The target is a Regulator of ribonuclease activity B domain-containing protein from Betaproteobacteria: MTRYIDFTFLFAEPDEAEAFADDCAELEYQVDISEYDGDDDRYGWIAIVTLKMEPHSAPMTAAEIAMRGFATRHGGRYAGWA

The starting antibody Fv, numbered sequentially along each chain, is: VH: QVQLVQSGAEVKKPGSSVKVSCKASGGSVINHVISWVRQAPGQGLEWMGWIYQLAGIANYAQKFQGRVIITADESSNTAYMELNSLKSEDTAVYYCAKSERVRSPTYTYPRIIPPAIWGQGTMVTVSS VL: DIVLTQTPLSLPVSLGDQASISCRSSQSLVNDFGINKLHWYLQKPGQSPKLLIYKASNRYSGVPDRFSGSGSGTDFTLKISRVEAEDLGVYFCSQTLNLESITFGAGTKLELK

Predicted complex (target, then binder):
Amino acid sequence: MTRYIDFTFLFAEPDEAEAFADDCAELEYQVDISEYDGDDDRYGWIAIVTLKMEPHSAPMTAAEIAMRGFATRHGGRYAGWA
Amino acid sequence: QVQLVQSGAEVKKPGSSVKVSCKASGGSVINHVISWVRQAPGQGLEWMGWIYQLAGIANYAQKFQGRVIITADESSNTAYMELNSLKSEDTAVYYCAKSERVRSPTYTYPRIIPPAIWGQGTMVTVSS
Amino acid sequence: DIVLTQTPLSLPVSLGDQASISCRSSQSLVNDFGINKLHWYLQKPGQSPKLLIYKASNRYSGVPDRFSGSGSGTDFTLKISRVEAEDLGVYFCSQTLNLESITFGAGTKLELK
Repeated sequence: MTRYIDFTFLFAEPDEAEAFADDCAELEYQVDISEYDGDDDRYGWIAIVTLKMEPHSAPMTAAEIAMRGFATRHGGRYAGWA
Repeated sequence: QVQLVQSGAEVKKPGSSVKVSCKASGGSVINHVISWVRQAPGQGLEWMGWIYQLAGIANYAQKFQGRVIITADESSNTAYMELNSLKSEDTAVYYCAKSERVRSPTYTYPRIIPPAIWGQGTMVTVSS
Repeated sequence: DIVLTQTPLSLPVSLGDQASISCRSSQSLVNDFGINKLHWYLQKPGQSPKLLIYKASNRYSGVPDRFSGSGSGTDFTLKISRVEAEDLGVYFCSQTLNLESITFGAGTKLELK
């Protein structure tokens, strides 16, 4: 069933996370950026993309591939979804 | 300032194809949604589809599915719309249009403006 | 497809008049984040469409403040407080609620009496 899914991405610098969010915004994805307080000090910033879709669906796979590409362009790391 | 410059007018026979180009200056075509909209003489606007090349995603209006191909080329900074199996009712002005972004002071996205930058239009006439 | 119905189809005015154009949607245009995905364009004779208002009520850059948009859900209005000659043309509403199916209203021609 369709539900809200959070996709998590990590960045070293805030301008990298902002550039990632700009790429996502073209698809009207909801992105929230904040400082990352996790255990890995390589990353200072977290971007969470929230989408409403069916888990493991073809649309989710397409979105995941696109966002991973955006993150790679800007030096980010994909940390999974929930 | 971003400008979109389209290829020139075309006269085509029924059953043939047309490929309209849309070259951007002052920005990249692959980093934005590029939309194609047409307007038959004396009529309203009709969305045909869009491409977001960076994402590898394109969407086409159901009416044009199977007849339209929208592409973008990074090296020439040009988007293209190809319409196949032309009919007289395809006679129209064809526009490309680009989204624009607005920065958010709160880091909450999305902040996309719908198609804001439009090409000058390309008249395609389909007649026997 | 979401149908947008504009009224009136033709709006004769004198310069300096207030003008009001309606756009009604066959379904709500509010997305999951409370944003109305309804936009207004002006097309002057022989020109490309120009964006006036996005997301129901936001004026695009360079659009005079005599233009205002309002409404929510299914009912939207564009108002011009004092019509000038440069405002004449055809006004279209457009919706982008689902990016897989974008639609336009049929247009409202703003013209001199």

All structures and binding effects here are inferred by computation, not observed in experiments.

How does predicted affinity change with heavy-chain Y52->F, I57->T, R101->Y and Y109->L? It falls sharply, and the starting sequence remains the working design. The mutant cannot be placed reliably on the target, so only the old contacts offer clues. Heavy-chain Y52 loses the hydroxyl that bonds to the target's D23 backbone, and heavy-chain R101 loses the charge that pairs with target E26. Either loss may contribute.

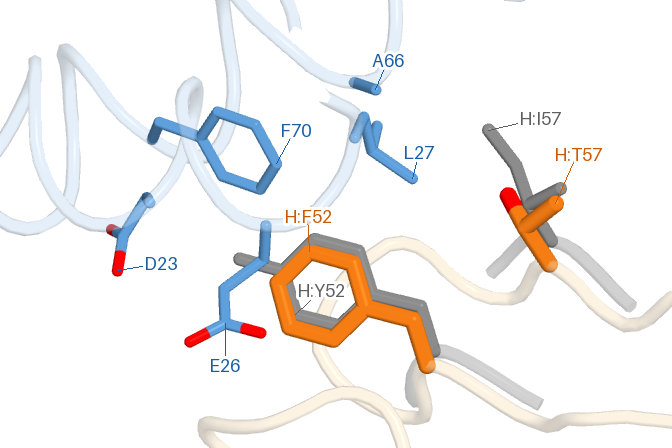
Heavy-chain Y52->F and I57->T, with old side chains in gray, new ones in orange, and target D23, E26, L27 and F70 in blue. Here and below, any dashes link polar atoms that lie close in one sampled model; only those that persist from model to model count as bonds in the text.

Do heavy-chain Y109->L and P110->N with light-chain D32->N leave predicted binding better or worse than the working design's? Neither; it looks about equal, and the mutations are not kept. Heavy-chain L109 rests against target Q30, giving up tyrosine's contacts with target A21 and V31, while N110 only grazes target E28. Light-chain position 32 stays peripheral. The lost contacts appear dispensable here.

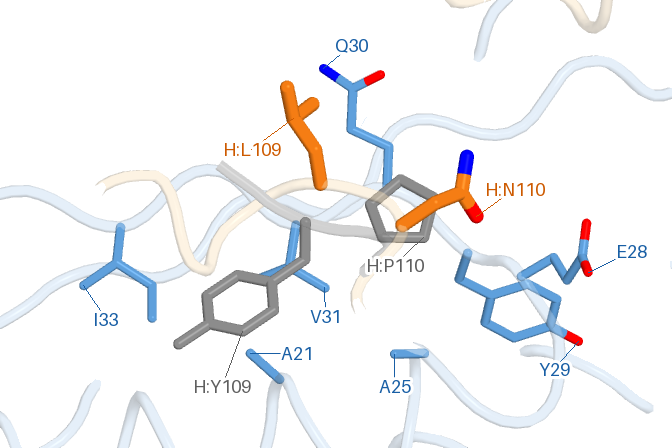
Heavy-chain Y109->L and P110->N with target A21, E28, Q30 and V31.

Is modelled binding preserved, improved or reduced after heavy-chain I57->L, R101->D and T108->Q? It is greatly reduced, and no dependable complex emerges. In the working design, heavy-chain R101 lies against target D22 and E26. An aspartate would plausibly repel both, although the other mutations may share the blame.

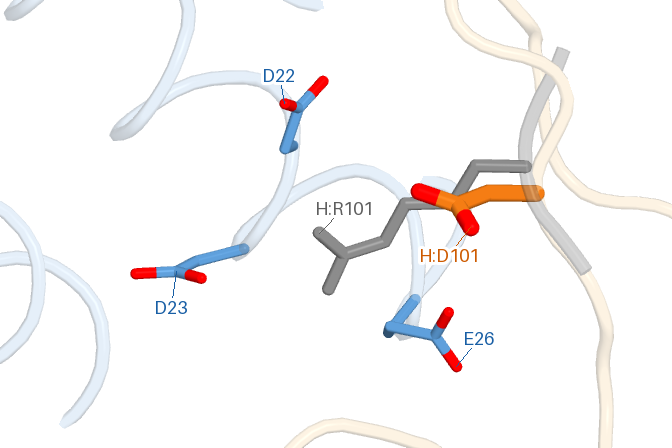
Heavy-chain R101->D with target D22, D23 and E26.

What happens to predicted affinity with heavy-chain N31->R, R103->K, I112->T and P115->F? It rises, and all four mutations enter the working design. In CDR-H1, R31 forms a salt bridge with target D23 but also approaches the like charge of target R73. In CDR-H3, T112 retains the packing against target A25 and E26, while K103 and F115 make no lasting contact. A few neighboring interactions disappear, and no single mutation can be credited with the gain.

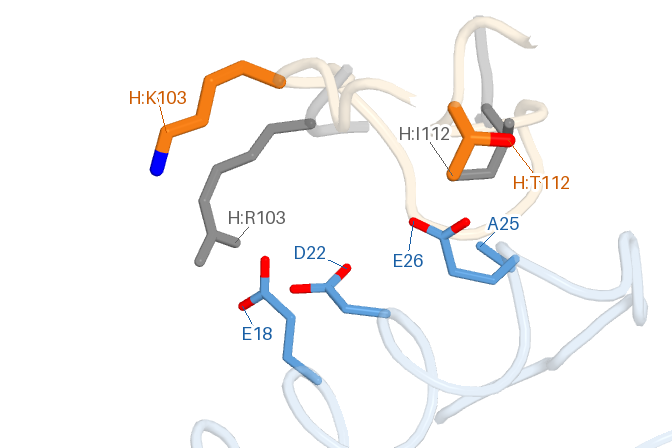
Heavy-chain I112->T and R103->K with target E18, D22, A25 and E26.

Is the antibody expected to bind better or worse with heavy-chain V33->E and T108->N plus light-chain F33->S? Much worse, and its position on the target becomes uncertain. Heavy-chain V33 sits against target E26, so glutamate there probably brings two negative charges together. The other mutations replace residues that both lean on target Q30.

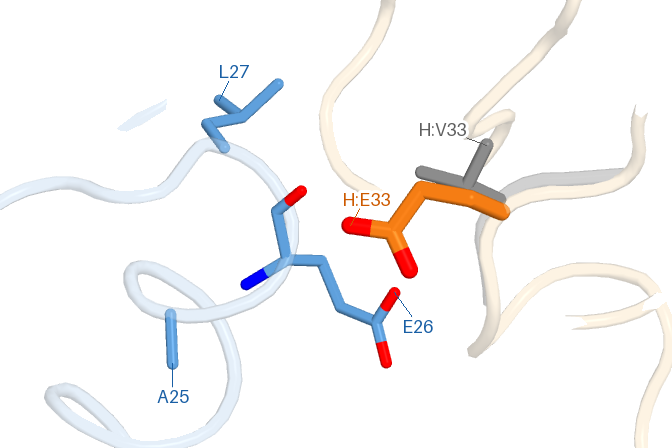
Heavy-chain V33->E, overlaid on the working design's pose, with target A25, E26 and L27.

Do heavy-chain V29->I and A58->V with light-chain Y60->L preserve, improve or reduce predicted binding? They preserve it, and the working design stays unchanged. None of these positions touches the target consistently, before or after. Light-chain D32 and F33 pick up contacts around target Y4 and K52, without evident benefit.

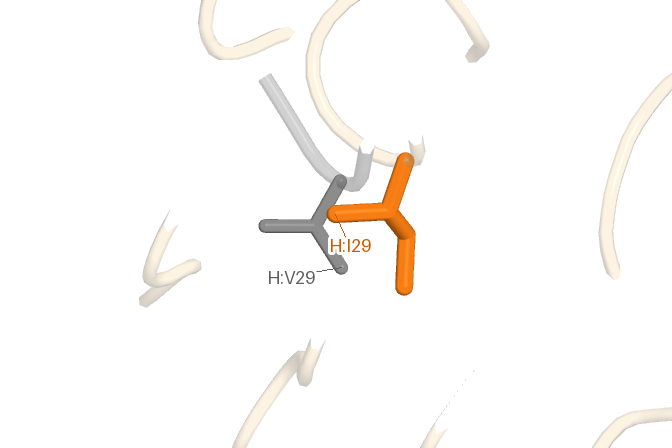
Heavy-chain V29->I, with no target residue near enough to draw.

How does computed affinity respond to heavy-chain R101->K and T106->S? It holds steady, and the mutant is set aside. Heavy-chain K101 keeps the salt bridge to target E26 but drops the one that arginine now makes with target D23. Heavy-chain position 106 remains off the interface. A positive charge that reaches target E26 may therefore matter more than arginine's particular shape.

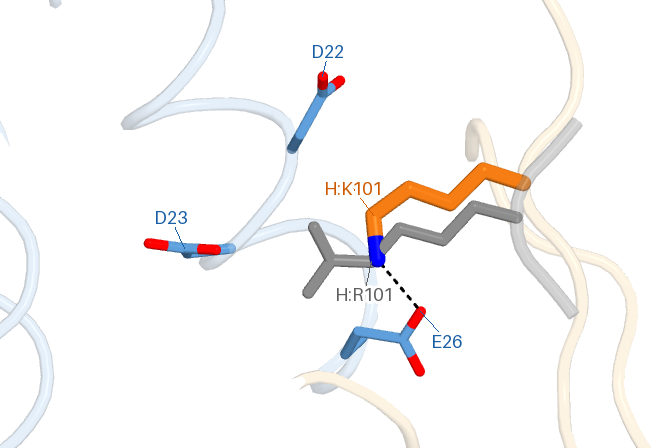
Heavy-chain R101->K with target D22, D23 and E26.

Do heavy-chain V29->I, T106->S and T112->M leave predicted binding better or worse than the working design's? Far better, and all three are carried forward. Of these positions, only heavy-chain 112 contacts the target steadily: threonine lies against target A25 and E26, whereas methionine spans E26 and E28. Its long, flexible side chain may suit the nonpolar stems of those glutamates, though it is not tested alone. Nearby, heavy-chain R111 trades a salt bridge with target E18 for a hydrogen bond to the target's A21 backbone and packing against D22, suggesting that CDR-H3 settles differently.

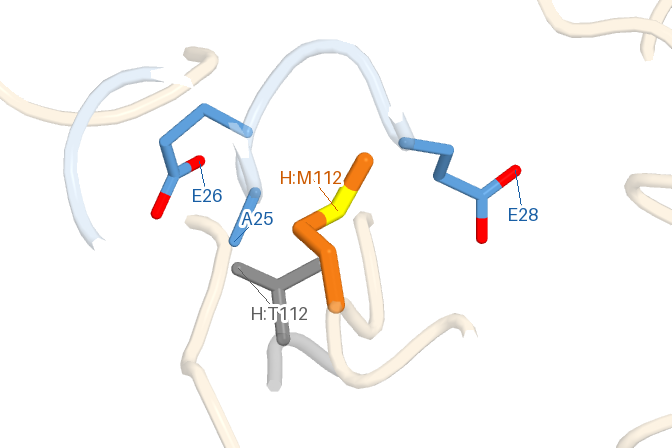
Heavy-chain T112->M with target A25, E26 and E28.

Is predicted binding preserved, improved or reduced following heavy-chain R31->K and P114->I? It is improved, and both mutations join the working design. Heavy-chain K31 loses the salt bridge with target D23 and stays near target R73, while heavy-chain position 114 has no stable contact as either residue. The contacts do not explain this gain.

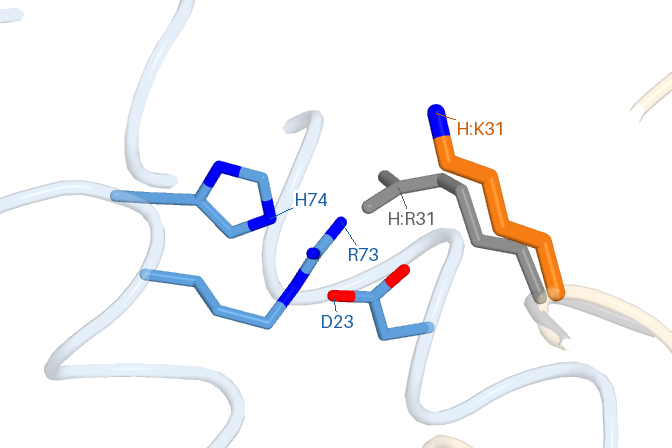
Heavy-chain R31->K with target D23, R73 and H74.

What change in predicted affinity follows heavy-chain Y52->F, R111->G and M112->T? It drops steeply. Heavy-chain F52 still covers target E26, L27 and F70 but cannot hydrogen-bond to the D23 backbone. Glycine gives up arginine's hold on the target's A21 backbone, its salt bridge with D22 and its packing against A25. Heavy-chain T112 only brushes the surface that methionine covers. New bonds from heavy-chain R101 apparently cannot offset these combined losses.

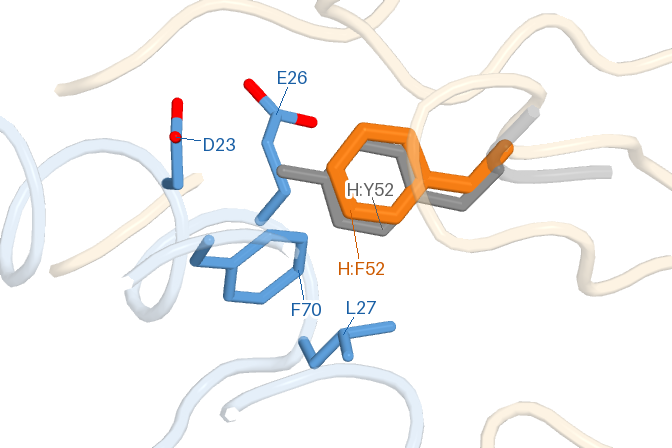
Heavy-chain Y52->F with target D23, E26, L27 and F70.

Is modelled binding better or worse with heavy-chain K31->M, H32->Y and R111->G plus light-chain L99->V? Far worse, and the antibody shifts on the target. Heavy-chain Y32 lacks histidine's hydrogen bond to target E26, and G111 cannot pair with target D22. The shorter light-chain V99 no longer reaches target L27, which also loses heavy-chain W50. Polar and hydrophobic anchors are lost together, so their effects cannot be separated.

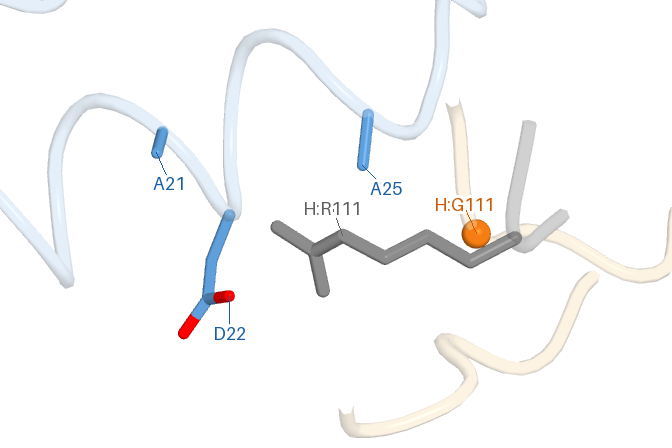
Heavy-chain R111->G with target A21, D22 and A25.

Do heavy-chain R101->F and Y107->N with light-chain F33->L preserve, improve or reduce computed binding? They reduce it greatly. Heavy-chain F101 cannot form the salt bridge with target E26, and N107 loses tyrosine's contacts with target E18, A21, V31 and I33. The antibody moves, taking light-chain position 33 from target Q30 to D39, and CDR-H3 loses its backbone pairing with target V31. The replaced residues probably help hold the loops in register.

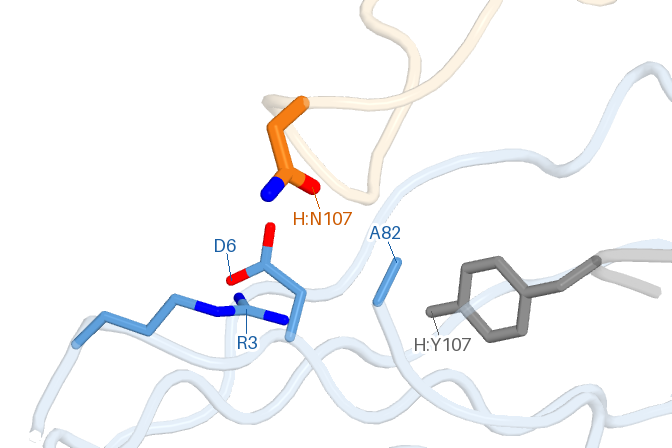
Heavy-chain Y107->N, with the earlier binder overlaid on the new pose, and target R3, D6 and A82.

Where does predicted affinity go with heavy-chain K31->S, R101->K and Y107->R plus light-chain V30->L? It falls a long way, with no trustworthy binding arrangement. Lysine at heavy-chain 101 is tolerated in an earlier mutant, whereas arginine at 107 may fit poorly against the nonpolar target A21, V31 and I33. With four mutations at once, that reading is tentative.

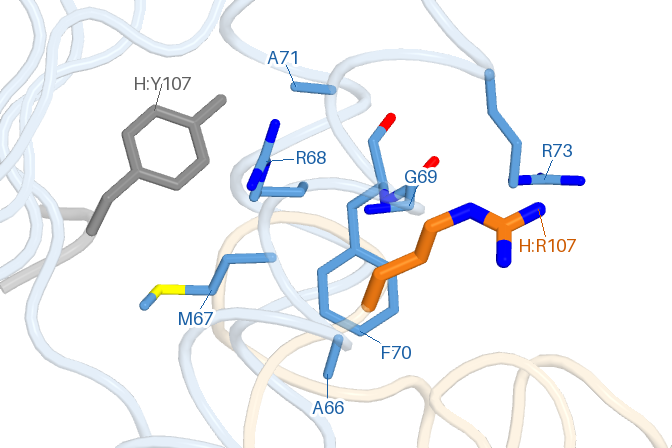
Heavy-chain Y107->R, overlaid on the working design's pose, with target A66, F70 and R73.

With heavy-chain K31->V and R111->K plus light-chain D32->Y, is the antibody predicted to bind the target better or worse than the working design? Much worse, and the new contacts cannot be read reliably. Lysine keeps the charge at heavy-chain 111 but may not engage the target's A21 backbone and D22 together, as arginine's broad tip does. Tyrosine also replaces a light-chain aspartate that now hydrogen-bonds to target Y4, so the cause remains open.

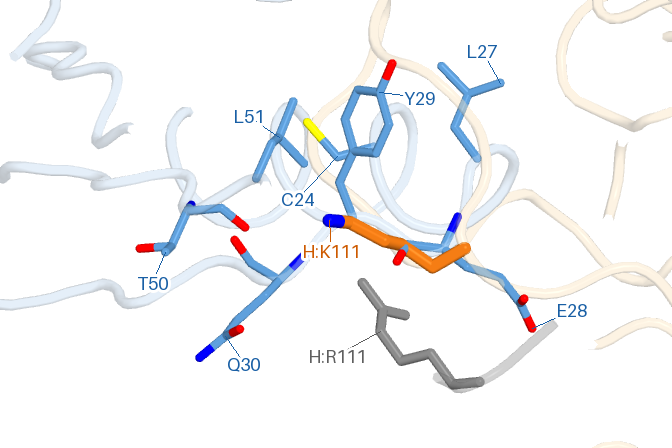
Heavy-chain R111->K, overlaid on the working design's pose, with target L27, E28, Y29 and Q30.

Is expected binding preserved, improved or reduced after heavy-chain H32->N, Y52->H, I57->Q and R111->S? It is strongly reduced. Heavy-chain N32 still bonds to target E26, and Q57 exchanges packing against target L27 for hydrogen bonds to target Y29 and the A62 backbone. However, on the same chain, H52 loses target D23 and E26, while S111 has no steady partner and V33 lets go of target E26. The new polar contacts seem a poor substitute for this grip on the helix.

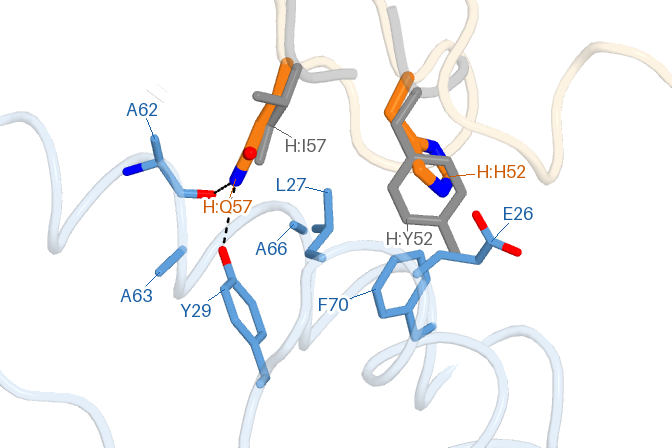
Heavy-chain Y52->H and I57->Q with target E26, L27, Y29, A62 and F70.

The best design overall, predicted to bind far better than the start, carries heavy-chain V29->I, N31->K, R103->K, T106->S, I112->M, P114->I and P115->F: VH: QVQLVQSGAEVKKPGSSVKVSCKASGGSIIKHVISWVRQAPGQGLEWMGWIYQLAGIANYAQKFQGRVIITADESSNTAYMELNSLKSEDTAVYYCAKSERVKSPSYTYPRMIIFAIWGQGTMVTVSS VL: DIVLTQTPLSLPVSLGDQASISCRSSQSLVNDFGINKLHWYLQKPGQSPKLLIYKASNRYSGVPDRFSGSGSGTDFTLKISRVEAEDLGVYFCSQTLNLESITFGAGTKLELK

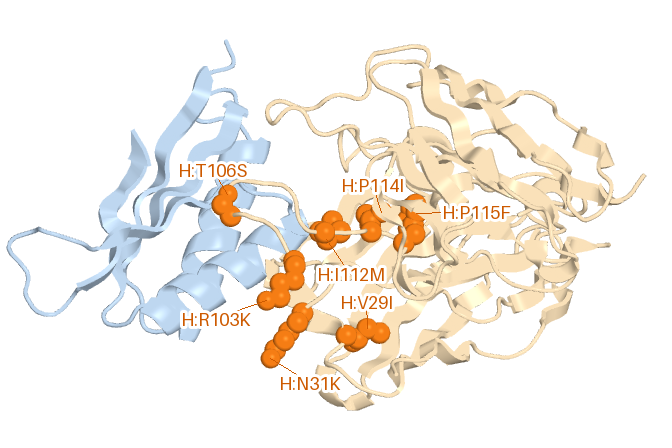
The final complex, with the target in pale blue, the binder in pale orange and side chains that differ from the start as orange spheres.

The predictions favor a binder that surrounds E26 on the target's acidic helix, with hydrogen bonds from heavy-chain H32, S99 and the V33 backbone, and arginine or lysine at heavy-chain 101. They also favor heavy-chain arginine at 111 for target A21 and D22, methionine at 112 across target E26 and E28, and tyrosine at 52 for both packing and a bond to the target's D23 backbone.

Around this center, hydrophobic heavy-chain W50, L54, A55 and I57 and light-chain L99 cover target L27 and F70. Aromatic heavy-chain Y107 lies on a largely nonpolar patch and, with T108, pairs with the target's strand at V31, while light-chain K37 complements target E28.

The predictions argue against acidic residues facing target E26, against removing the positive charges at heavy-chain 101 and 111, and against replacing the tyrosines at heavy-chain 52 and 107. Because every mutant combines mutations, each of these preferences is an inference.